The starting design is an antibody Fv set against a largely hydrophobic, methionine-rich patch on a bacterial SCP2 sterol-binding domain. Everything said here about binding, structures and outcomes alike, is computed rather than measured.

Target sequence: MSEVSELFDQMASRFDADEWGGTEATMEFNITGDDGGTWTAHIEDGSLRVEEGPAEEPTMSLTCSAEDFVKIANGELNGVNAFMMGKLKIDGEMSLAMKLQTLLS

Starting design: VH: QVQLQESGPGLVKPSETLSLTCTVSGGSISNSFQLWTWIRQSPGKGLEWIGHILSPERIHYNPSLKSRLTISIDTSKTQFSLKLSSVTAADTAIYYCVRKDIETGTDIWGQGTMVTVSS VL: DIQMTQSPSSLSASVGDRVTITCQASQDIDTLLNWYQQKPGKAPKLLIYDASKLQTGVPSRFSGSGSGTDFTFTISSLQPEDIATYFCQHLLDLKSAFGGGTKVEIK

This is the structural model for those sequences.
Amino acid sequence: MSEVSELFDQMASRFDADEWGGTEATMEFNITGDDGGTWTAHIEDGSLRVEEGPAEEPTMSLTCSAEDFVKIANGELNGVNAFMMGKLKIDGEMSLAMKLQTLLS
Amino acid sequence: QVQLQESGPGLVKPSETLSLTCTVSGGSISNSFQLWTWIRQSPGKGLEWIGHILSPERIHYNPSLKSRLTISIDTSKTQFSLKLSSVTAADTAIYYCVRKDIETGTDIWGQGTMVTVSS
Amino acid sequence: DIQMTQSPSSLSASVGDRVTITCQASQDIDTLLNWYQQKPGKAPKLLIYDASKLQTGVPSRFSGSGSGTDFTFTISSLQPEDIATYFCQHLLDLKSAFGGGTKVEIK
């Protein structure tokens, strides 16, 4: 089991319904490189569901290397800094991107 | 083409509040990849970052000014503003508003406005 | 707070000379460093972002390098129109500070 896949398996336990309450989103994660893959997080009704594979109509798409994704999750790399350095590419709603750190750590 | 223009009083008395507005034309403030920024330049001190706003919930201030400083944004008017309270002669400077795009690394600067703090 | 130490504070060089300016950050800022040119009476102009990426329309004689705490800005062949003051700026964690500037003159 890769470090990336473990992060997605554990994402629901990190989910804060109070912080994400009222948010409805479909967030596609395209993790590149070794141990990468595609995951989709669905947020609705104050809950999170994560599945492997792409979304048909994501409200946000994120592209990031596996190495950088793990660093962001571990707090070694700030997500907004990663975005400015071009290590994190985001398409869609930026307001969701700003909250992403809380799902990963 | 996006342009930024500073406006406000050029003369402010000591202890009063400096208030400036930056008007954005030829574009919108709906793109949240942009830092709406205030920078000043005083004689002999070079450039000083004052603060910026990415979104209404994400505002950062220079710690040395934070206790006197408010930056706000009005997306419907395509404007953002600066208020600096309790000014002294040390606040005399040219004030610039700047749009910094954190996706593309581009800057758009206003022409600057001179603010003098004097009795 | 992160301080940016820029050196030298001024320099004089001849047309065609290679000019080098340095900035040192008080802590690791990765590549989140910009370089600006400011001519008298004008707003600063962004030349280099993310340490080494050349802004559109900027002549290729300008370059930047470095990561972490030590950064270098270079003009490979100084031209008369390059007389200006140059500043570095960090942008780590959406916070910022400028270096003290380097005034470049033609001797």
């Amino acid at each position: 089991m890769s470090e990336v896949s473990e992060l997605f398996d554990q994402m629901a336990s990190r989910f804060d319904a109070d912080e994400w309450g009222g948010t409805e989103a479909t967030m596609e994660f395209n993790i590149t490189g070794d141990d990468g893959g595609t995951w989709t997080a669905h947020i609705e009704d104050g809950s999170l569901r994560v599945e492997e594979g792409p979304a048909e109509e994501p409200t946000m798409s994120l592209t990031c290397s596996a190495e950088d994704f793990v660093k962001i999750a571990n707090g070694e790399l700030n997500g907004v800094n990663a975005f400015m350095m071009g290590k994190l590419k985001i398409d869609g709603e930026m307001s969701l991107a700003m909250k992403l750190q809380t799902l990963l750590s | 083409q996006v342009q930024l223009q500073e406006s406000g009083p050029g003369l402010v008395k000591p202890s009063e509040t400096l208030s400036l507005t930056c008007t954005v034309s030829g574009g919108s403030i709906s793109n949240s990849f942009q830092l709406w920024t205030w920078i000043r330049q005083s004689p002999g001190k070079g450039l000083e970052w004052i603060g910026h706003i990415l979104s209404p919930e994400r505002i950062h201030y220079n710690p040395s000014l934070k206790s006197r400083l408010t930056i706000s944004i009005d997306t419907s008017k395509t404007q953002f503003s600066l208020k600096l309270s309790s000014v002294t002669a040390a606040d005399t400077a040219i004030y610039y508003c700047v749009r910094k795009d954190i996706e593309t690394g581009t800057d758009i600067w206003g022409q600057g406005t001179m603010v003098t703090v004097s009795s | 707070d992160i301080q940016m130490t820029q050196s030298p504070s001024s320099l004089s060089a001849s047309v065609g000379d290679r000019v080098t300016i340095t900035c040192q950050a008080s802590q690791d800022i990765d590549t989140l460093l910009n370089w600006y040119q400011q001519k008298p009476g004008k707003a600063p102009k962004l030349l280099i972002y993310d340490a080494s990426k050349l802004q559109t329309g900027v002549p290729s004689r300008f370059s930047g390098s470095g990561s972490g705490t030590d950064f270098t800005f270079t003009i490979s062949s100084l031209q008369p129109e390059d007389i200006a003051t140059y500043f570095c700026q960090h942008l780590l964690d959406l916070k910022s500070a400028f270096g003290g500037g380097t005034k470049v003159e033609i001797k």

Numbering runs sequentially along each chain. H: and L: mark the heavy and light chains, and target residues have no prefix. The heavy loops cover the helical residues F83, M84, M94 and M98, while the light loops meet V80, N81, M84 and M85. Each variant is compared with the parent sequence, the best design so far.

What happens with H:F33I and H:L54M? The variant comes out far behind in the prediction, with no reliable placement on the target. In the parent, H:F33 in CDR-H1 rests on F83 and M94, and H:L54 in CDR-H2 on M98. Both replacements are hydrophobic, so shape may matter more than greasiness alone.

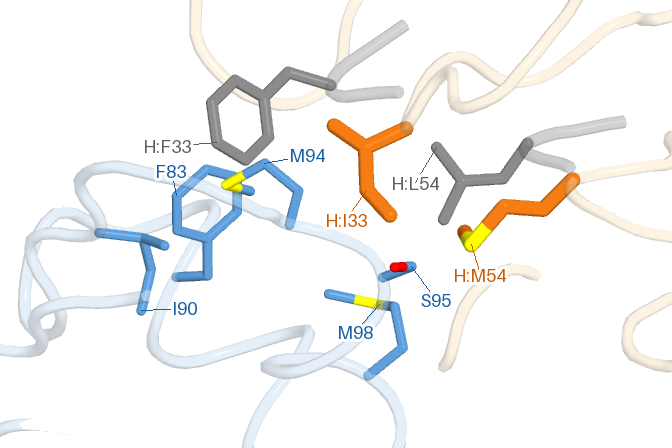
H:F33I and H:L54M near F83, M94 and M98, with old side chains gray, new ones orange and target residues blue. Only one of the repeated predictions is pictured each time, with dashes for its possible hydrogen bonds; a bond that most other predictions lack is treated as absent in the text.

How do H:S32R and L:K53R fare? They are strongly disfavored by the calculation, and the binding mode becomes uncertain. H:S32 only grazes M94 and S95, as L:K53 does M85. A bulky, charged arginine may be hard to accommodate at these edges.

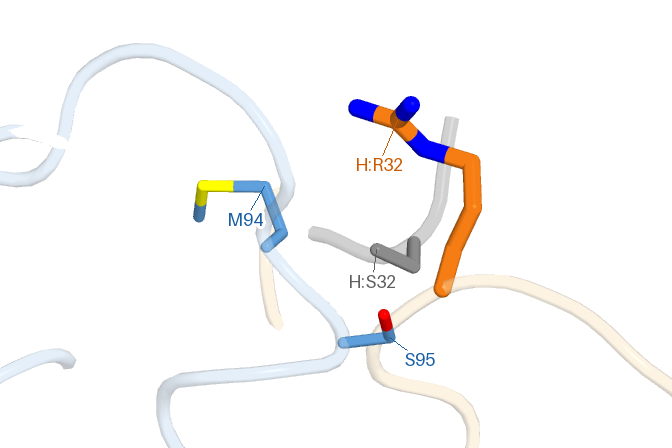
H:S32R beside M94 and S95.

What about L:D50Q with L:D93E? Predicted binding is weaker. L:Q50 keeps the M85 contact and adds a hydrogen bond to the M84 backbone, and H:S32 gains one to the M94 backbone. In CDR-L3, the longer L:E93 reaches N78 and keeps its backbone bond to N81, but loses the side-chain bond that aspartate makes there. That loss may outweigh the gains.

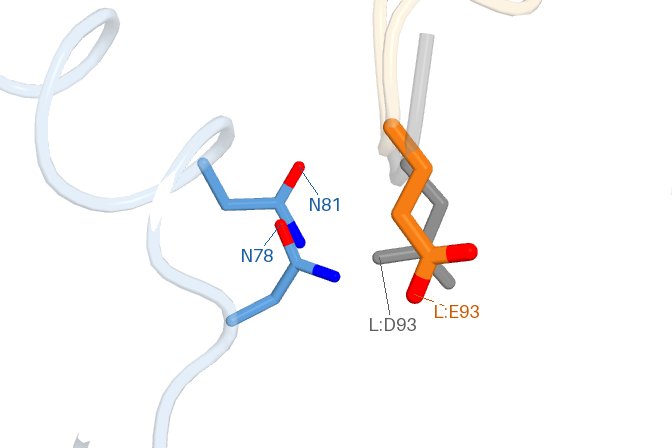
L:D93E with N78 and N81.

Do H:L54I and L:L92Y help? The variant comes out ahead in the prediction and becomes the parent sequence. L:Y92 lies against N81, which leucine only brushes, while H:I54 gives up steady contact with M98. The tyrosine ring plausibly offers the asparagine a broader surface, though the two mutations cannot be judged separately.

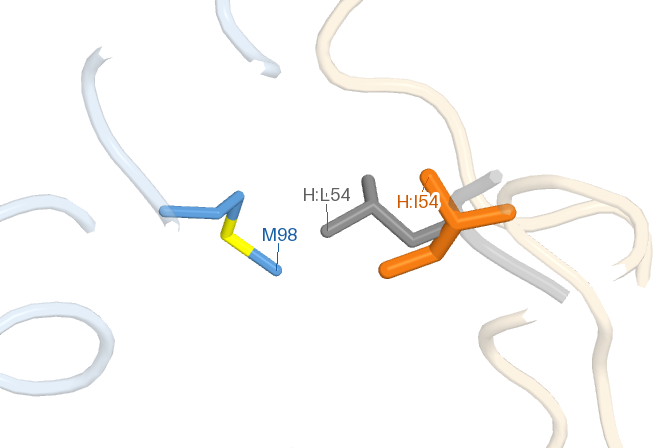
H:L54I near M98.

What follows from H:I102L and L:L91A? The pair is predicted to be very damaging, leaving no dependable complex. H:I102 in CDR-H3 contacts F83 and M84, and L:L91 also meets M84. Leucine merely moves a branch, whereas alanine removes most of a side chain and could leave a gap beside the methionine.

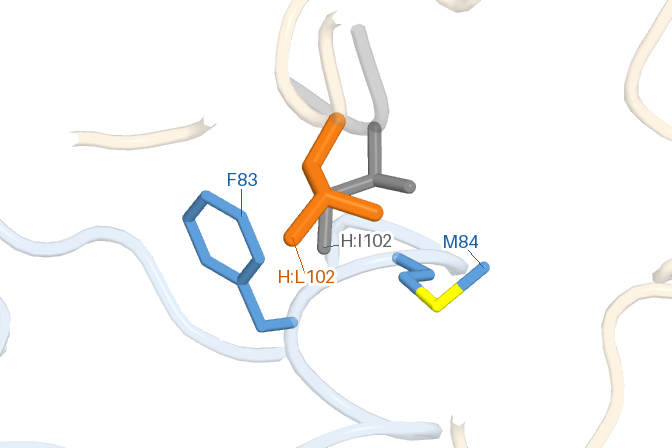
H:I102L with F83 and M84.

How does the interface take H:F33W and L:L94K? The variant scores far below the parent, and its position cannot be trusted. H:F33 sits among F83, I90 and M94, where tryptophan may be too large. Lysine brings a positive charge to where L:L94 touches V80 and M84.

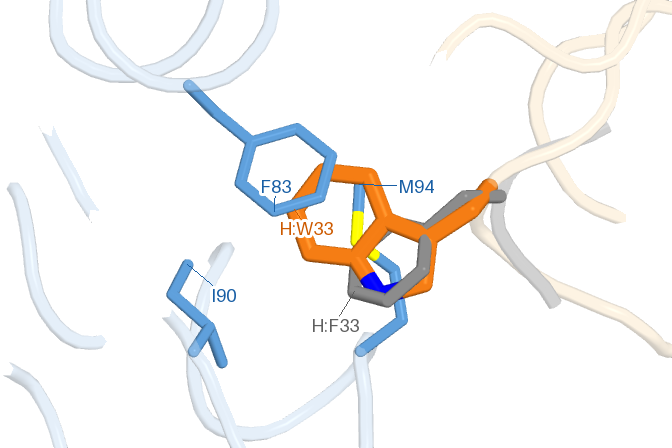
H:F33W near F83, I90 and M94, with the variant laid onto the earlier design's pose.

And H:F33S with L:L94N? Predicted binding is much weaker, with no convincing arrangement of the partners. Serine removes the ring from its hydrophobic cluster, and asparagine offers V80 and M84 less nonpolar surface than leucine. Either change could be responsible.

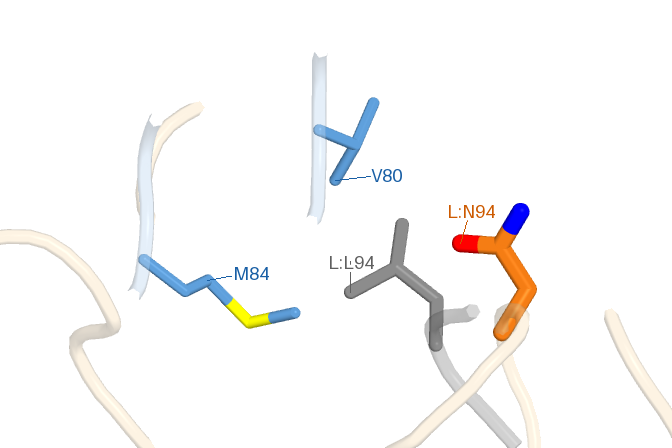
L:L94N near V80 and M84, with the variant laid onto the earlier design's pose.

What does H:I102L do alongside L:L94E? This pair is favored by the calculation, and both mutations enter the parent sequence. H:L102 keeps the contacts with F83 and M84. L:E94 leaves M84 but still touches V80 and hydrogen-bonds to the loop residue N78, while H:F33 extends to M98. Glutamate seems to suit this border, with methylenes for the valine and a carboxylate for the amide. The result also points to L:L91A as the likelier cause of the earlier loss with H:I102L.

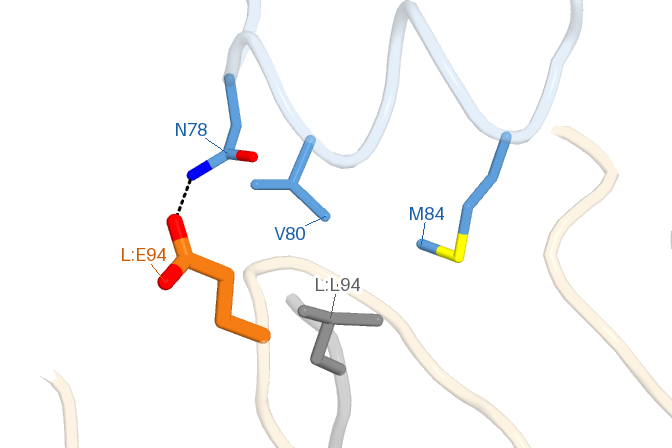
L:L94E with N78, V80 and M84.

What is the effect of L:Y92A and L:E94T? The variant falls far behind in the prediction and finds no well-defined position. Alanine removes the ring lying on N81, and threonine is probably too short to reproduce the glutamate's bond to N78.

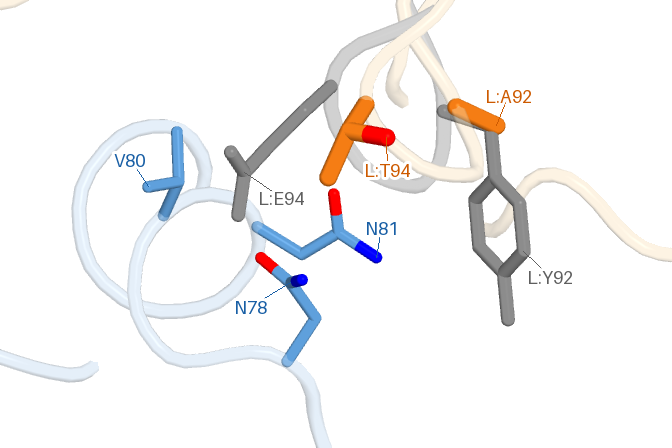
L:E94T and L:Y92A near N78, V80 and N81, with the variant laid onto the earlier design's pose.

How do H:I54L and L:Y92R compare? They score well below the parent, and the binder shifts. H:I54 touches M98 in the current parent, but the restored leucine lands on F83 and M84, and L:R92 scarcely reaches N81. H:F33 loses M98, H:E103 loses F83 and L:D30 loses M85. Since H:L54 is compatible with the starting pose, the flexible, charged arginine is the more natural suspect.

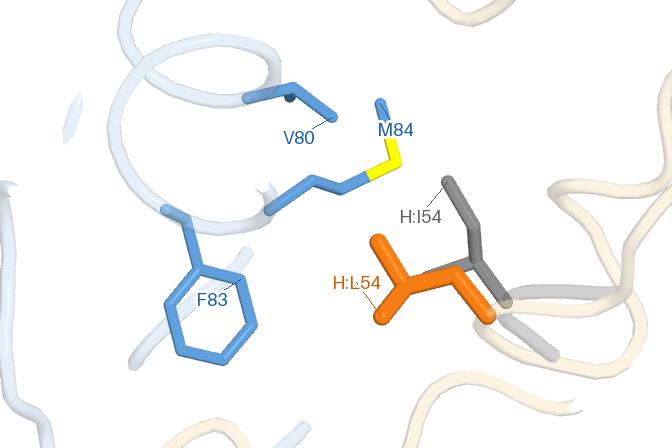
H:I54L with V80, F83 and M84, with the old binder laid onto the new pose.

Where do H:L102V and L:L91I lead? Predicted binding is far weaker, and the Fv is displaced. The shorter H:V102 keeps F83 but loses M84, while L:I91 adds M85 to its M84 contact. H:L35 and H:H52 move onto M84, and H:I54 trades M98 for F83. Even conservative changes appear able to upset the fit around M84.

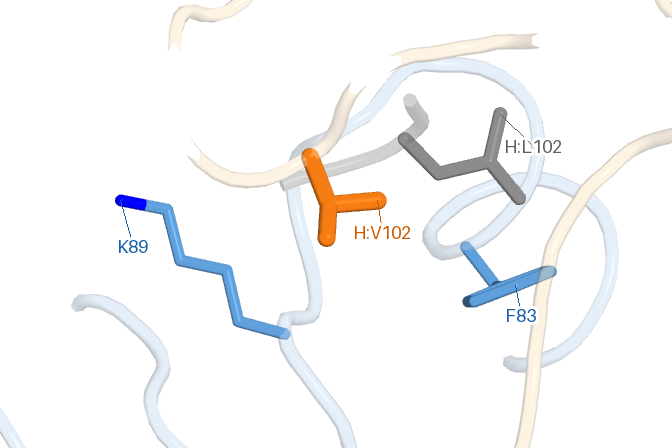
H:L102V with F83 and K89, with the old binder laid onto the new pose.

What comes of H:E103W and L:L32V? The calculation heavily disfavors them, and the binder settles differently. H:E103 leans on F83, but tryptophan goes instead to T63 and the stretch from G86 to K89. In CDR-L1, L:V32 retains M84 and M85 but loses N81. The side-chain bonds from L:D93 to N81 and L:E94 to N78 disappear, and the new ring contacts apparently cannot compensate.

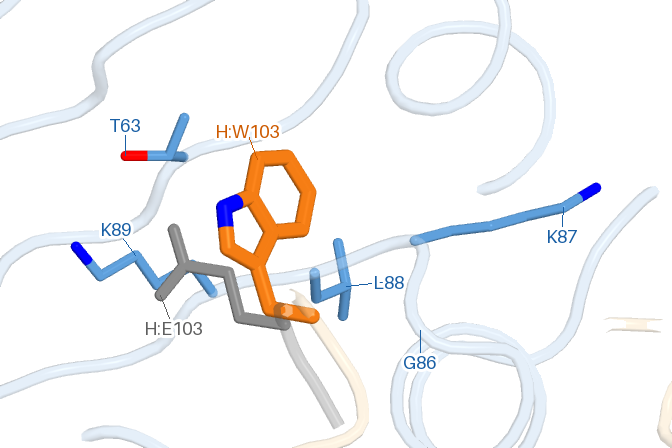
H:E103W with T63 and G86 through K89, with the old binder laid onto the new pose.

What about H:E103L with L:Y92D? This variant scores far below the parent. H:L103 adds M94 to the F83 contact, L:D92 still touches N81, and L:D30 gains a salt bridge to K87. However, L:L91 leaves M84, L:D93 moves its side-chain bond from N81 to N78, and L:E94 loses its bond to N78. Three consecutive acidic residues may repel one another and disturb CDR-L3.

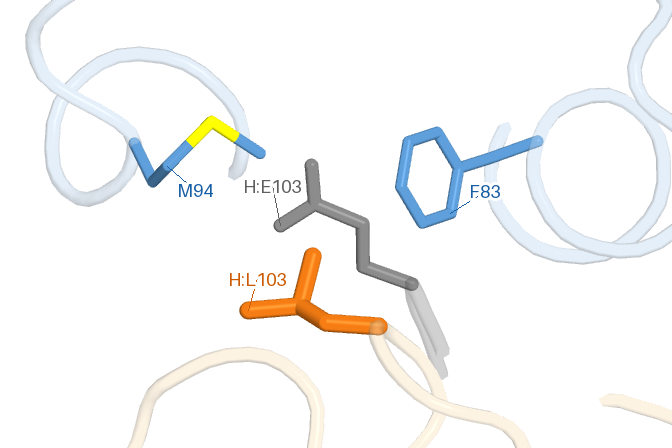
H:E103L with F83 and M94.

How do H:F33M and L:L32M perform? They come out behind in the prediction, in an altered pose. H:F33 spans F83, I90, M94, A97 and M98, whereas methionine keeps only F83 and turns toward L88 and K89. L:M32 preserves the contacts with N81, M84 and M85. This suggests that a flexible chain anchors the heavy side less well than the rigid ring.

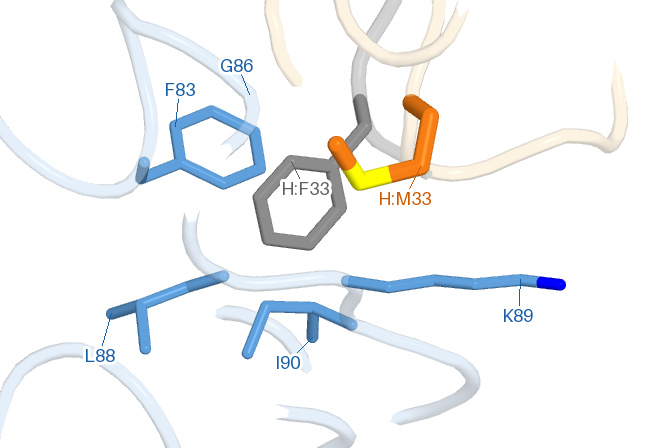
H:F33M with F83, G86, L88, K89 and I90, with the old binder laid onto the new pose.

What do L:L91F and L:D93L bring? They are predicted to be highly damaging, and no credible complex emerges. Phenylalanine may crowd M84, where L:L91 fits, and a leucine side chain cannot make the hydrogen bond that L:D93 offers N81.

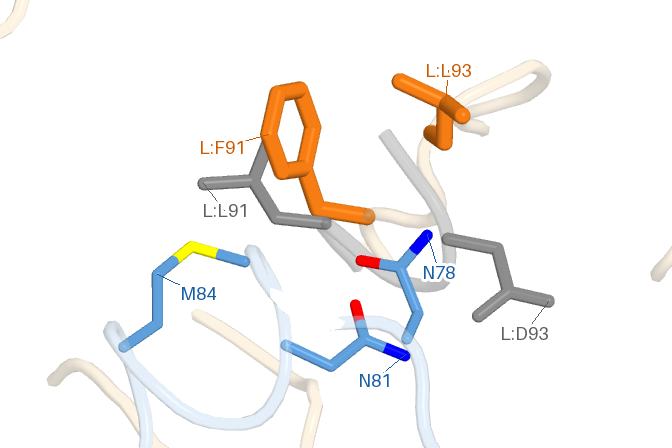
L:D93L and L:L91F near N78, N81 and M84, with the variant laid onto the earlier design's pose.

What results from H:R58S and H:E103Q? Predicted binding is much weaker, and the binder slides. H:R58 lies against M98, while serine makes no lasting contact. H:Q103 leaves F83 and only skims K89, I90 and D91, and H:F33 moves from M98 toward D91. Losing the long arginine may loosen this end, but the contacts do not explain what the glutamate's charge contributes.

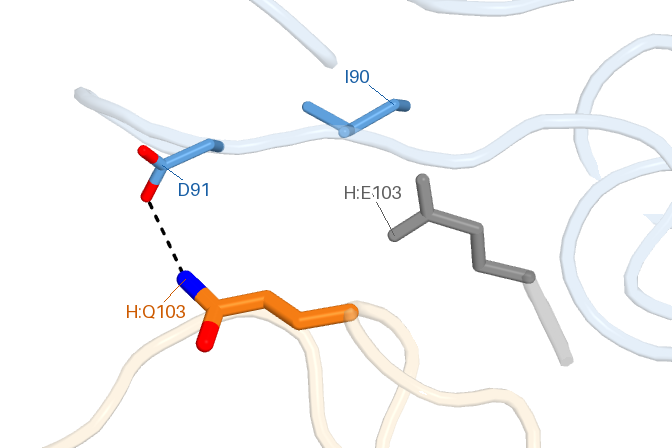
H:E103Q near I90 and D91, with the old binder laid onto the new pose.

The best design overall carries H:L54I, H:I102L, L:L92Y and L:L94E. It scores far above the starting design in the calculation, with a confidently modelled interface.

Final design: VH: QVQLQESGPGLVKPSETLSLTCTVSGGSISNSFQLWTWIRQSPGKGLEWIGHIISPERIHYNPSLKSRLTISIDTSKTQFSLKLSSVTAADTAIYYCVRKDLETGTDIWGQGTMVTVSS VL: DIQMTQSPSSLSASVGDRVTITCQASQDIDTLLNWYQQKPGKAPKLLIYDASKLQTGVPSRFSGSGSGTDFTFTISSLQPEDIATYFCQHLYDEKSAFGGGTKVEIK

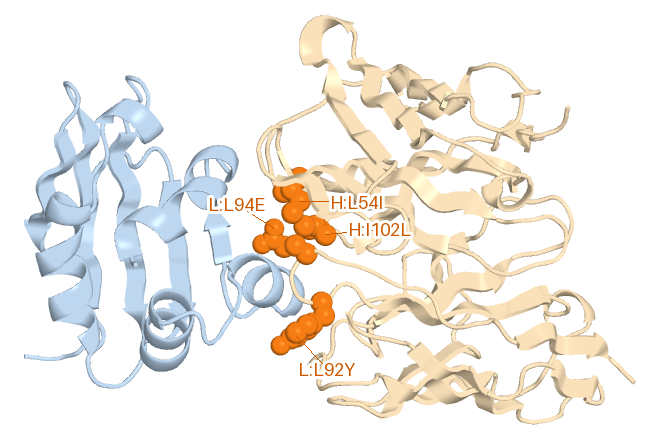
The whole final complex, with the target pale blue, the binder pale orange and side chains that differ from the start as orange spheres.

The predictions favor a closely fitted hydrophobic centre with a polar edge, although paired mutations make each position's preference an inference. On the heavy side, they favor the ring of H:F33 among F83, I90, M94, A97 and M98, with branched H:I54 and long H:R58 against M98, and small H:S32 beside M94. Leucines at H:102, L:32 and L:91 surround M84, while H:E103 rests on F83 and L:D30 on M85. At the edge, aromatic L:Y92 covers N81, short L:D93 hydrogen-bonds to it, and the longer L:E94 reaches N78.

The calculations argue against replacing H:F33 or H:E103, shrinking or enlarging the leucines around M84, adding positive charge at H:32, L:92 or L:94, and giving up the hydrogen bonds to N78 and N81. Extra contacts gained by shifting the pose do not make up for the lost ones in these predictions.